Student: The target is a PTS sugar transporter subunit IIB from an Erysipelothrix species, possibly just one domain of it, and the binder is a nanobody.
Target sequence: MIKILCACASGAGSSLLMEMATKKALKSLGVSDSDMKVDHCPLGEAKGQYKQYDALLVGKNFADGSDFVKIAESGFPVLGIRNMMSKDEIAAAIDASGILK
Starting binder sequence: QVQLVESGGGLVQPGGSLRLSCAASGSIADMNFIGWYRQAPGKQRELVAHIGIRGYAYYADSVKGRFTISRDNAKNTVYLQMNSLKPEDTAVYYCNEAKPKGIVYPPEPPVEYGSWGQGTQVTVSS

In silico complex, binder last:
């Protein structure tokens, strides 16, 4: 089971699209639907939830926030994505992070 | 410590092709971030392409559509096929196993680089 948390700015529509793009990225990397869990939360709630997941996915514009920098420095995979609708960008980040090995 | 050795460079005319090889002294099967980099005279070393453990490739905008990175885990080798070469592709090309440092940002995440080899010179000139 691969578990990814998408940390989102507000906006329920964009949160759903981020989850859909992340699921498509995982499928393109060979992860079946039954082996993935993709959730989202507000940016400020990520630091209280991320440990339940294998990676934290966040928009590039927000990734420099102190919470995300500290999480990444602890060794937890944090993925900074410029286009949260791009399955190819998300797939590249997931593959480079090593969480699927 | 796995060592990476670059080869396959040379002199070629504009529009030509070269295939670079990055041969490892040991297994690359568990390496999740192997990249080709280049450094032209007077410029900083830049990422050209990288490939993840599942084979997902990423390219700098300047080479997208012309270069192809691939890995052959059975031969412990990573390749860079370079087509439609231009004078601005002239550089010393290096391969390196890197580890993401901090937040992973495609295309060029901050990384901790392994030891750099000698590289292989690519010269595109008429």
């Amino acid at each position: 089971m691969i578990k990814i948390l998408c940390a989102c700015a507000s906006g329920a529509g964009s949160s759903l699209l981020m989850e859909m793009a992340t699921k498509k990225a995982l499928k393109s990397l060979g992860v079946s639907d039954s082996d993935m869990k993709v959730d989202h939360c507000p940016l400020g709630e990520a630091k209280g939830q991320y440990k339940q997941y294998d990676a934290l996915l966040v928009g590039k514009n927000f990734a420099d926030g102190s919470d995300f920098v500290k999480i990444a420095e602890s060794g937890f995979p944090v993925l900074g994505i410029r286009n949260m609708m791009s399955k190819d960008e998300i797939a590249a980040a997931i593959d480079a992070s090593g969480i699927l090995k | 410590q796995v060592q990476l050795v670059e080869s396959g460079g040379g002199l070629v005319q504009p529009g030509g092709s070269l295939r670079l090889s990055c041969a490892a002294s040991g297994s690359i099967a568990d390496m999740n971030f192997i990249g080709w980099y280049r450094q032209a005279p007077g410029k900083q070393r830049e990422l050209v392409a990288h490939i993840g453990i599942r084979g997902y490739a990423y390219y700098a905008d300047s080479v997208k559509g012309r270069f192809t990175i691939s890995r052959d885990n059975a031969k412990n080798t990573v390749y860079l096929q370079m087509n439609s070469l231009k004078p601005e592709d002239t550089a010393v090309y290096y391969c390196n196993e890197a580890k993401p440092k901090g937040i992973v940002y495609p295309p060029e995440p901050p990384v901790e680089y392994g030891s750099w080899g000698q590289g292989t010179q690519v010269t595109v000139s008429s």
Where does the binder sit?

Tutor: Residues are numbered straight along each chain. Everything here, structures and binding outcomes alike, is computed; nothing has been measured. In the starting model, CDR2 residues I53, R54, G55 and Y56 gather around the target's D95, and Y56 also reaches L29, D88, A91 and A92. In CDR3, V104 pairs backbone to backbone with the target strand at V78 and G80, while I103, Y105 and P106 cover neighbouring surface. CDR1 adds N32 and F33 near A96 and G98.

Student: Trial 1 is G52D+G55S, two CDR2 glycines. Real talk, is that bad news for binding?

Tutor: Yes, G52D+G55S is predicted to make binding far worse, so the start remains the running best. Before the swap, the binder's G55 backbone hydrogen-bonds to the target's D95, and G52 sits close by. Afterwards the model can't settle on a binding arrangement. D52 would bring a negative charge near the negative D95, a plausible reason, but S55 could share the blame.

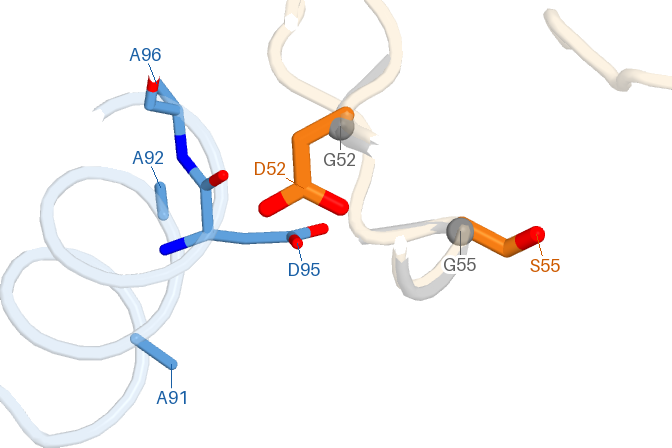
G52D and G55S laid onto the earlier design's pose, with old side chains gray, new ones orange, and target residues A91, A92, D95 and A96 blue. Each close-up shows one of several predicted models, with close polar atoms joined by dashes; only those that persist from model to model count as bonds in the text.

Student: Trial 2 is G102R+Y113N, both in CDR3. Predict the effect on complex formation.

Tutor: Complex formation is predicted to be favoured by G102R+Y113N, which becomes the running best. G102 only brushes the target's A72 and V78. R102 leans on A72, forms a salt bridge with D64 and hydrogen-bonds through its side chain to the backbone of A63. Opposite charges probably help here. N113, like Y113, has no steady target contact. The pose also shifts, and the binder's D61 gains a salt bridge with the target's R82, so R102 can't take all the credit.

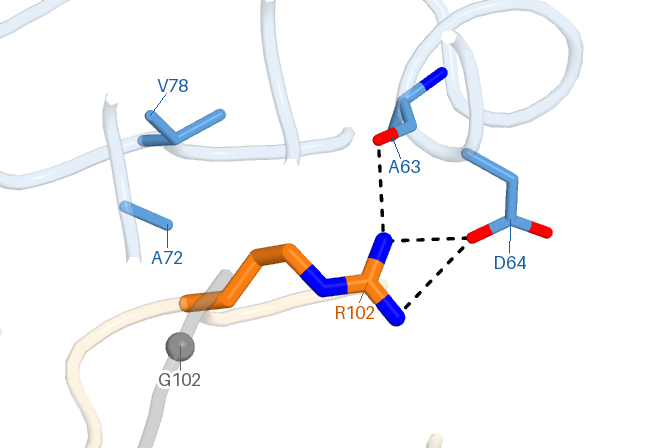
G102R beside target residues A63, D64, A72 and V78.

Student: Trial 3 is G52L+V104T, one swap in CDR2 and one in CDR3. Would it bind better or worse than the running best?

Tutor: Worse, and by a large margin, according to the prediction for G52L+V104T; the running best stays. G52 lies near the target's D95, and V104 lightly meets K60, A63 and G80. With both changed, no dependable pose emerges. Leucine is far bulkier than glycine, so crowding near D95 is a fair guess, though T104 isn't ruled out.

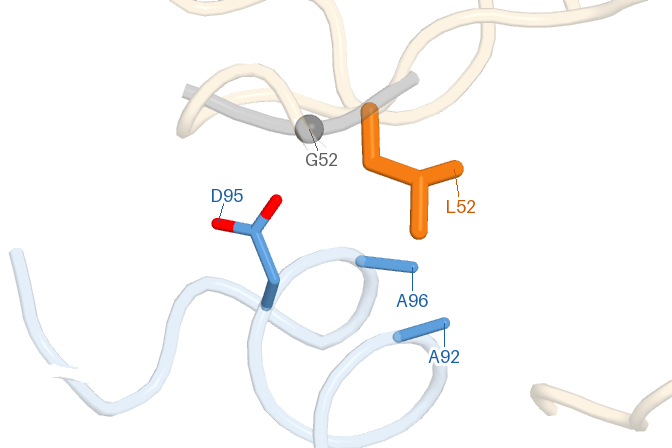
G52L beside target residues A92, D95 and A96.

Student: Trial 4 is G55M+Y56I, neighbours in CDR2. Does that leave binding unchanged?

Tutor: No, binding is predicted to go down sharply with G55M+Y56I, and the running best stands. M55 loses G55's backbone hydrogen bond to the target's D95. I56 keeps its own backbone bond to D95 and still touches L29, A91 and A92, but loses the contact with S28 and the side-chain hydrogen bond to S28's backbone. Isoleucine has neither tyrosine's ring nor its hydroxyl, which may matter; the trial doesn't separate the two swaps.

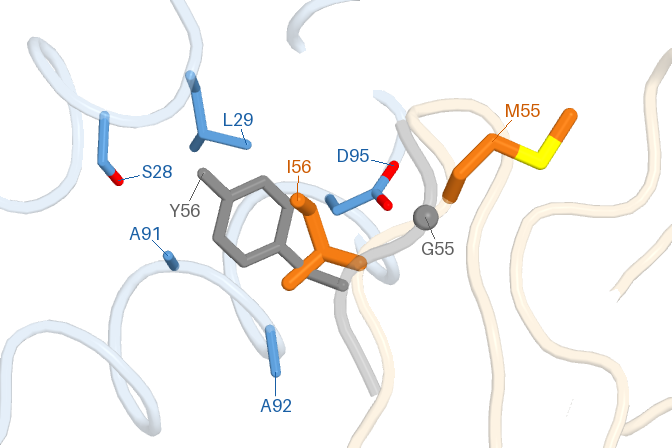
G55M and Y56I beside target residues S28, L29, A91, A92 and D95.

Student: Trial 5 is I53Y+A57M, again in CDR2. Real talk, bad news for binding?

Tutor: Yes, I53Y+A57M is predicted to bind far worse, and the running best is kept. I53's backbone hydrogen-bonds to the target's D95, and A57 sits lightly by A92. The variant yields no trustworthy pose. Both new side chains are larger, so a poor fit is possible, but which one causes trouble is unknown.

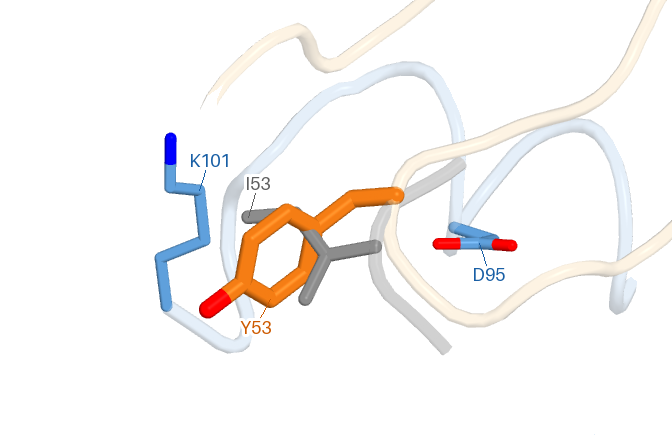
I53Y beside target residues D95 and K101.

Student: Trial 6 is Y56I+R102W, pairing a CDR2 swap with one in CDR3. Predict its effect on complex formation.

Tutor: Complex formation is predicted to be strongly disfavoured by Y56I+R102W, so the running best holds. W102 rests on the target's V78 but gives up R102's salt bridge with D64, its hydrogen bond to A63's backbone and its contact with A72. Neutral tryptophan can't replace the charge, a likely part of the cost. I56 again loses the S28 interactions, and here A91 too.

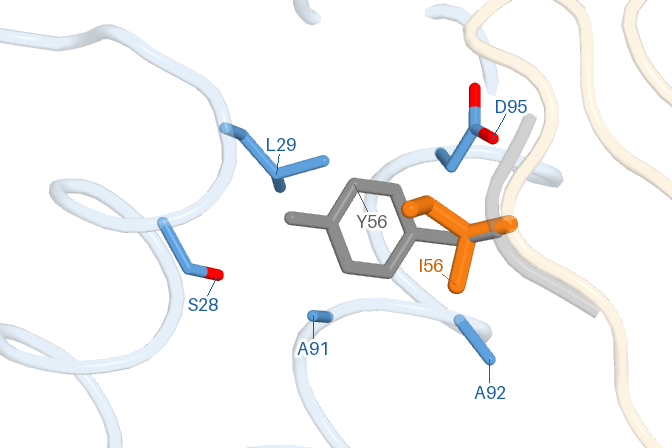
Y56I beside target residues S28, L29, A91, A92 and D95.

Student: Trial 7 is R102G+V104I, both in CDR3. Better or worse than the running best?

Tutor: Worse, the prediction says for R102G+V104I, and the running best remains. G102 keeps only a light touch on the target's A72, losing the D64 salt bridge and A63 hydrogen bond. The pose shifts: I104 now pairs by backbone with V78 and G80 and covers L79, while I103 loses its backbone bond to G80 and its contacts with L79 and A96. Losing the arginine's charge beside D64 probably hurts, though the V104I effect isn't isolated.

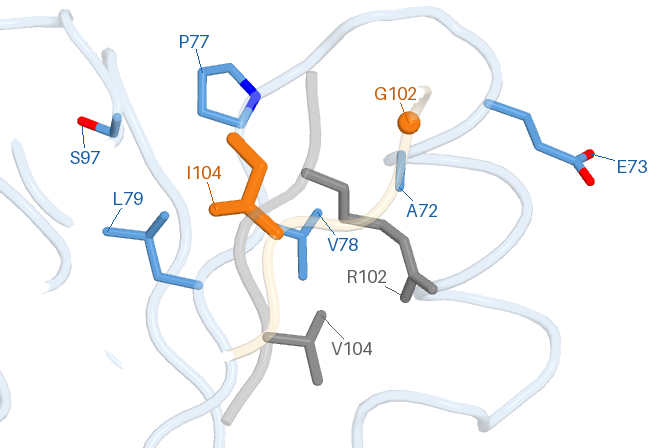
R102G and V104I, with the old binder laid onto the new pose, beside target residues A72, E73, P77, V78, L79 and S97.

Student: Trial 8 is N32T+V111S, in CDR1 and CDR3. Does it leave binding unchanged?

Tutor: No, binding is predicted to go up with N32T+V111S, which becomes the running best. N32 rests against the target's G98. T32 does too, and its side chain adds a hydrogen bond to A96's backbone. A small polar side chain seems to suit this spot. Position 111 has no steady target contact either way, so its share is unclear.

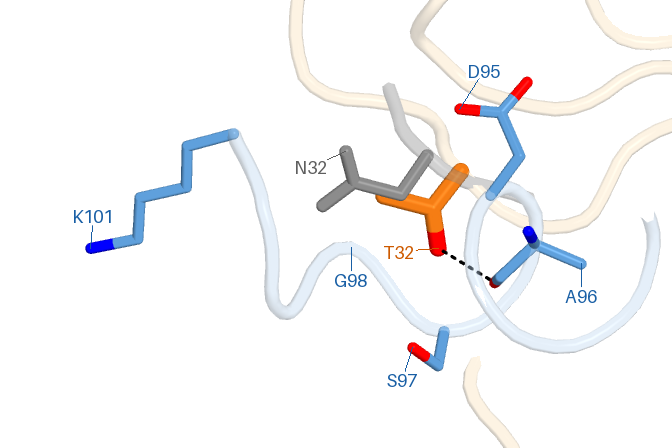
N32T beside target residues D95, A96, S97, G98 and K101.

Student: Trial 9 is F33V+Y56N, in CDR1 and CDR2. Real talk, is it bad news?

Tutor: Yes, predicted binding suffers with F33V+Y56N, and the running best stays. V33 still meets the target's A96. N56 keeps A91, D95 and the backbone bond to D95, but loses contact with L29, D88 and A92 and the side-chain hydrogen bond to D88. T32 also loses its contacts with A96 and G98. Asparagine is smaller and not aromatic, so it probably covers this patch less well.

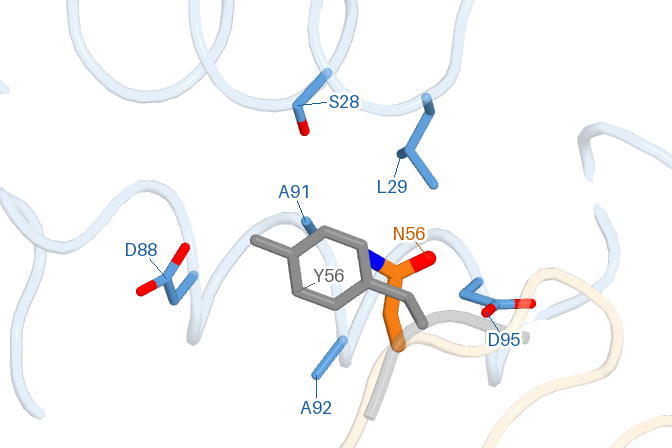
Y56N beside target residues S28, L29, D88, A91, A92 and D95.

Student: Trial 10 is Y56F+A98G, in CDR2 and CDR3. Predict its effect on complex formation.

Tutor: Complex formation is predicted to be favoured by Y56F+A98G, now the running best. F56 gives up Y56's hydrogen bond to the target's D88 and its contact with A92, but gains S28 and keeps L29, A91, D95 and the backbone bond to D95. The ring may matter more than the hydroxyl here. Still, position 98 touches nothing steadily, T32 loses its bond to A96, and the binder's E108 comes near the like-charged D64, so the contacts don't fully explain the gain.

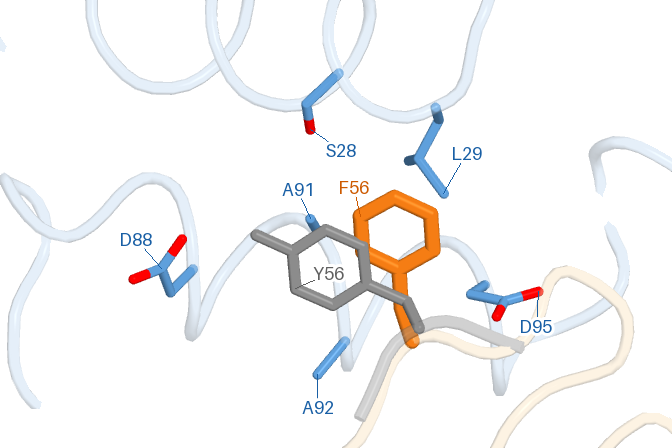
Y56F beside target residues S28, L29, D88, A91, A92 and D95.

Student: Trial 11 is K101Y+Y105R, both in CDR3. Better or worse than the running best?

Tutor: Far worse, by prediction, for K101Y+Y105R; the running best stands. Y101 loses K101's backbone pairing with the target's V78 and its contact with G75. R105 loses the backbone pairing with G80 and the contacts with I81, E89 and A93. It does form a salt bridge with D64, but R102 loses its own there, so the new charge seems to replace an attraction rather than add one.

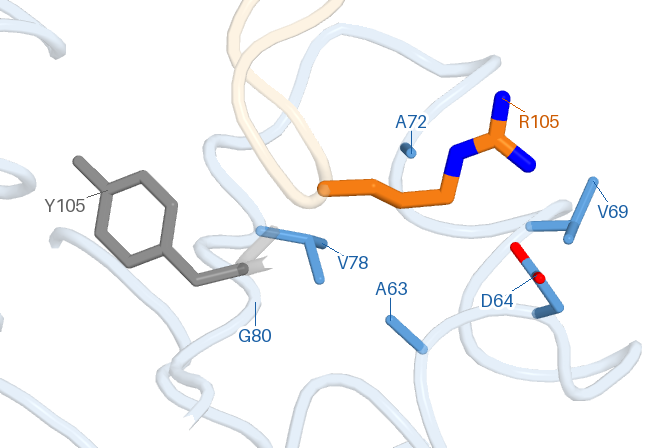
Y105R, with the old binder laid onto the new pose, beside target residues A63, D64, V69, A72, V78 and G80.

Student: Trial 12 is R54W+R102Y, trading away an arginine in CDR2 and another in CDR3. Does binding stay unchanged?

Tutor: No, R54W+R102Y is predicted to lower binding greatly, and the running best is retained. W54 still covers the target's L29, D95 and L100, but loses R54's side-chain hydrogen bonds to the backbones of L29 and L100. Y102 meets V78 instead of bonding to A63 and D64. K101 also loses G75 and V78. Lost polar and charged interactions plausibly outweigh the added aromatic surface.

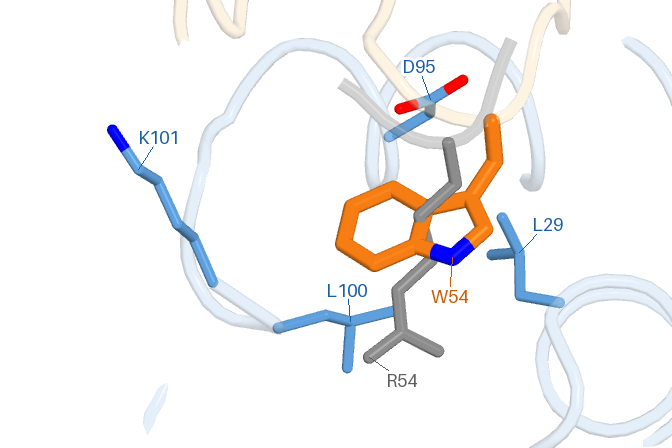
R54W beside target residues L29, D95, L100 and K101.

Student: Trial 13 is F56R+Y105R, placing arginines in CDR2 and CDR3. Real talk, bad news?

Tutor: Yes, F56R+Y105R is predicted to bind far worse, leaving the running best in place. F56 covers the target's S28, L29, A91 and D95; Y105 covers I81, E89 and A93. With both gone, the model offers no reliable pose. Swapping two aromatic rings for charged chains on partly greasy surface is a likely problem, but neither swap is isolated.

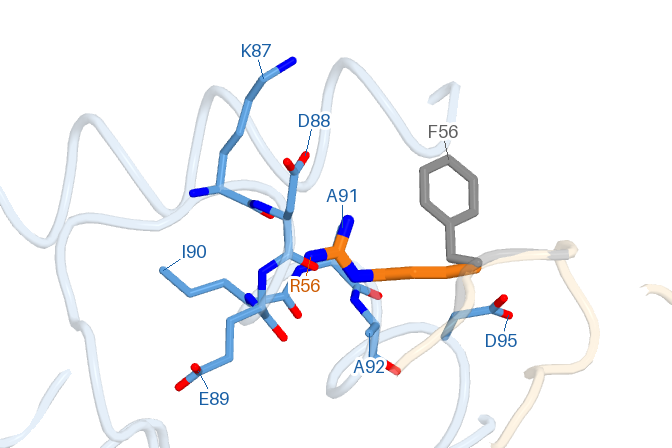
F56R laid onto the earlier design's pose, beside target residues K87, D88, E89, I90, A91, A92 and D95.

Student: Trial 14 is A57F+K101N, in CDR2 and CDR3. What does it do to complex formation?

Tutor: Complex formation is predicted to be strongly disfavoured by A57F+K101N, so the running best holds. Yet F57 stays lightly near the target's A92, and N101 keeps both the G75 contact and the backbone pairing with V78. T32 even regains its bond to A96's backbone. These contacts don't explain the drop.

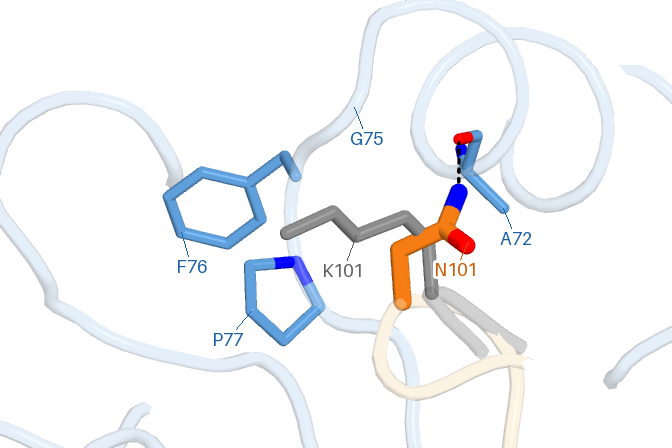
K101N beside target residues A72, G75, F76 and P77.

Student: Trial 15 is G52N+Y105L, in CDR2 and CDR3. Better or worse than the running best?

Tutor: Far worse, the prediction says for G52N+Y105L, and the running best remains. G52 sits near the target's D95 and A96, while Y105 pairs with G80 and covers I81, E89 and A93. No convincing pose survives. Asparagine's extra bulk at 52 or leucine's missing ring at 105 could be responsible.

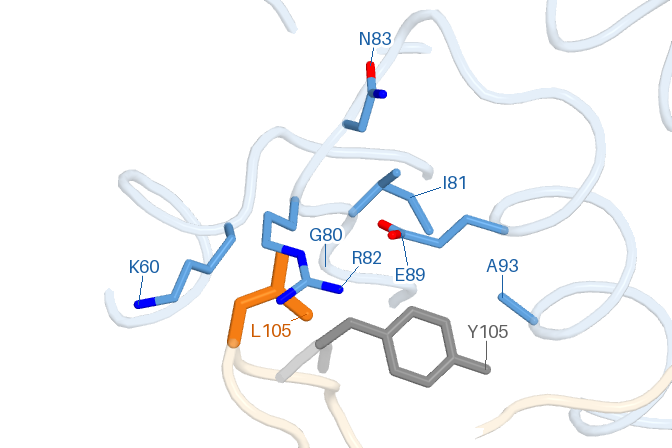
Y105L laid onto the earlier design's pose, beside target residues K60, G80, I81, R82, N83, E89 and A93.

Student: Trial 16 is T32I+Y105F, in CDR1 and CDR3. Does it leave binding unchanged?

Tutor: No, binding is predicted to fall far with T32I+Y105F, and the running best is unchanged. Locally little is lost: I32 keeps the target's G98 and adds A96, while F105 keeps all of Y105's contacts and adds A92. Elsewhere, K101 loses G75 and its pairing with V78, and H50 loses A92. Why these swaps would cause that isn't clear from the contacts.

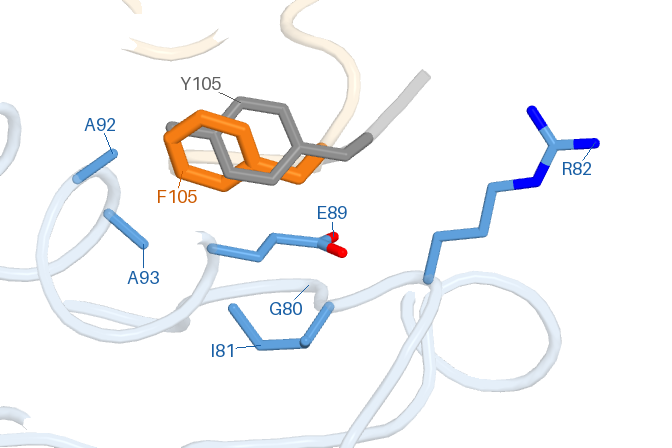
Y105F beside target residues G80, I81, R82, E89, A92 and A93.

Student: Trial 17 is F33L+A57G, in CDR1 and CDR2. Real talk, is it bad news for binding?

Tutor: Yes, F33L+A57G is predicted to bind worse, so the running best stays. L33 still meets the target's A96, and G57 remains lightly near A92. Around them, T32 loses G98, H50 loses A92 and I103 loses S97. Leucine lacks phenylalanine's ring and may support the loops less well, but A57G could contribute.

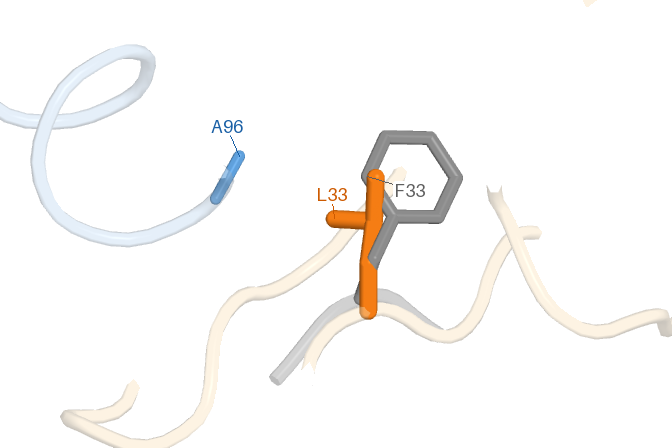
F33L beside target residue A96.

Student: So which design finishes on top?

Tutor: The one from trial 10, carrying N32T, Y56F, A98G, G102R, V111S and Y113N. It is predicted to bind far better than the start.
Final binder sequence: QVQLVESGGGLVQPGGSLRLSCAASGSIADMTFIGWYRQAPGKQRELVAHIGIRGFAYYADSVKGRFTISRDNAKNTVYLQMNSLKPEDTAVYYCNEGKPKRIVYPPEPPSENGSWGQGTQVTVSS

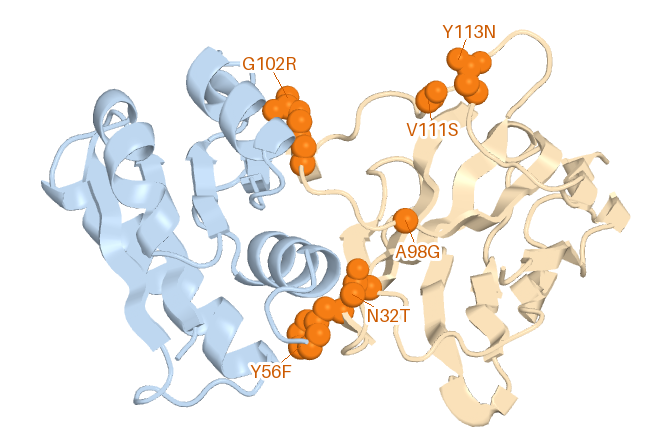
The whole final complex, with the target pale blue, the binder pale orange, and side chains that differ from the start shown as orange spheres.

Student: What does this target want from a binder?

Tutor: Every trial joins two swaps, so these lessons are what the predictions favor, not isolated effects. Near the target's D64, they favor a positive side chain: R102 arrives with a gain, and glycine, tryptophan and tyrosine there all come with losses. Near L29 and A91, they favor an aromatic ring at 56, with phenylalanine in the best design; isoleucine, asparagine and arginine all fare worse.

Around D95, keep G52 and G55 small, since every larger replacement tried accompanies a large drop. Keep I53 for its backbone bond, and R54, whose side chain also reaches the backbones of L29 and L100. A small polar T32 suits the edge by A96 and G98, and F33 beats the smaller valine and leucine in the pairs tried.

Along the strand from V78 to I81, preserve the CDR3 backbone pairing made by K101, I103 and Y105. Y105 looks hard to replace: arginine, leucine and even phenylalanine all appear in far worse variants, the last without a clear reason. Avoid bulk at 57 and extra negative charge near D64 or D95. The gains at 98, 111 and 113 come without steady contacts, so treat those swaps as passengers of unknown value.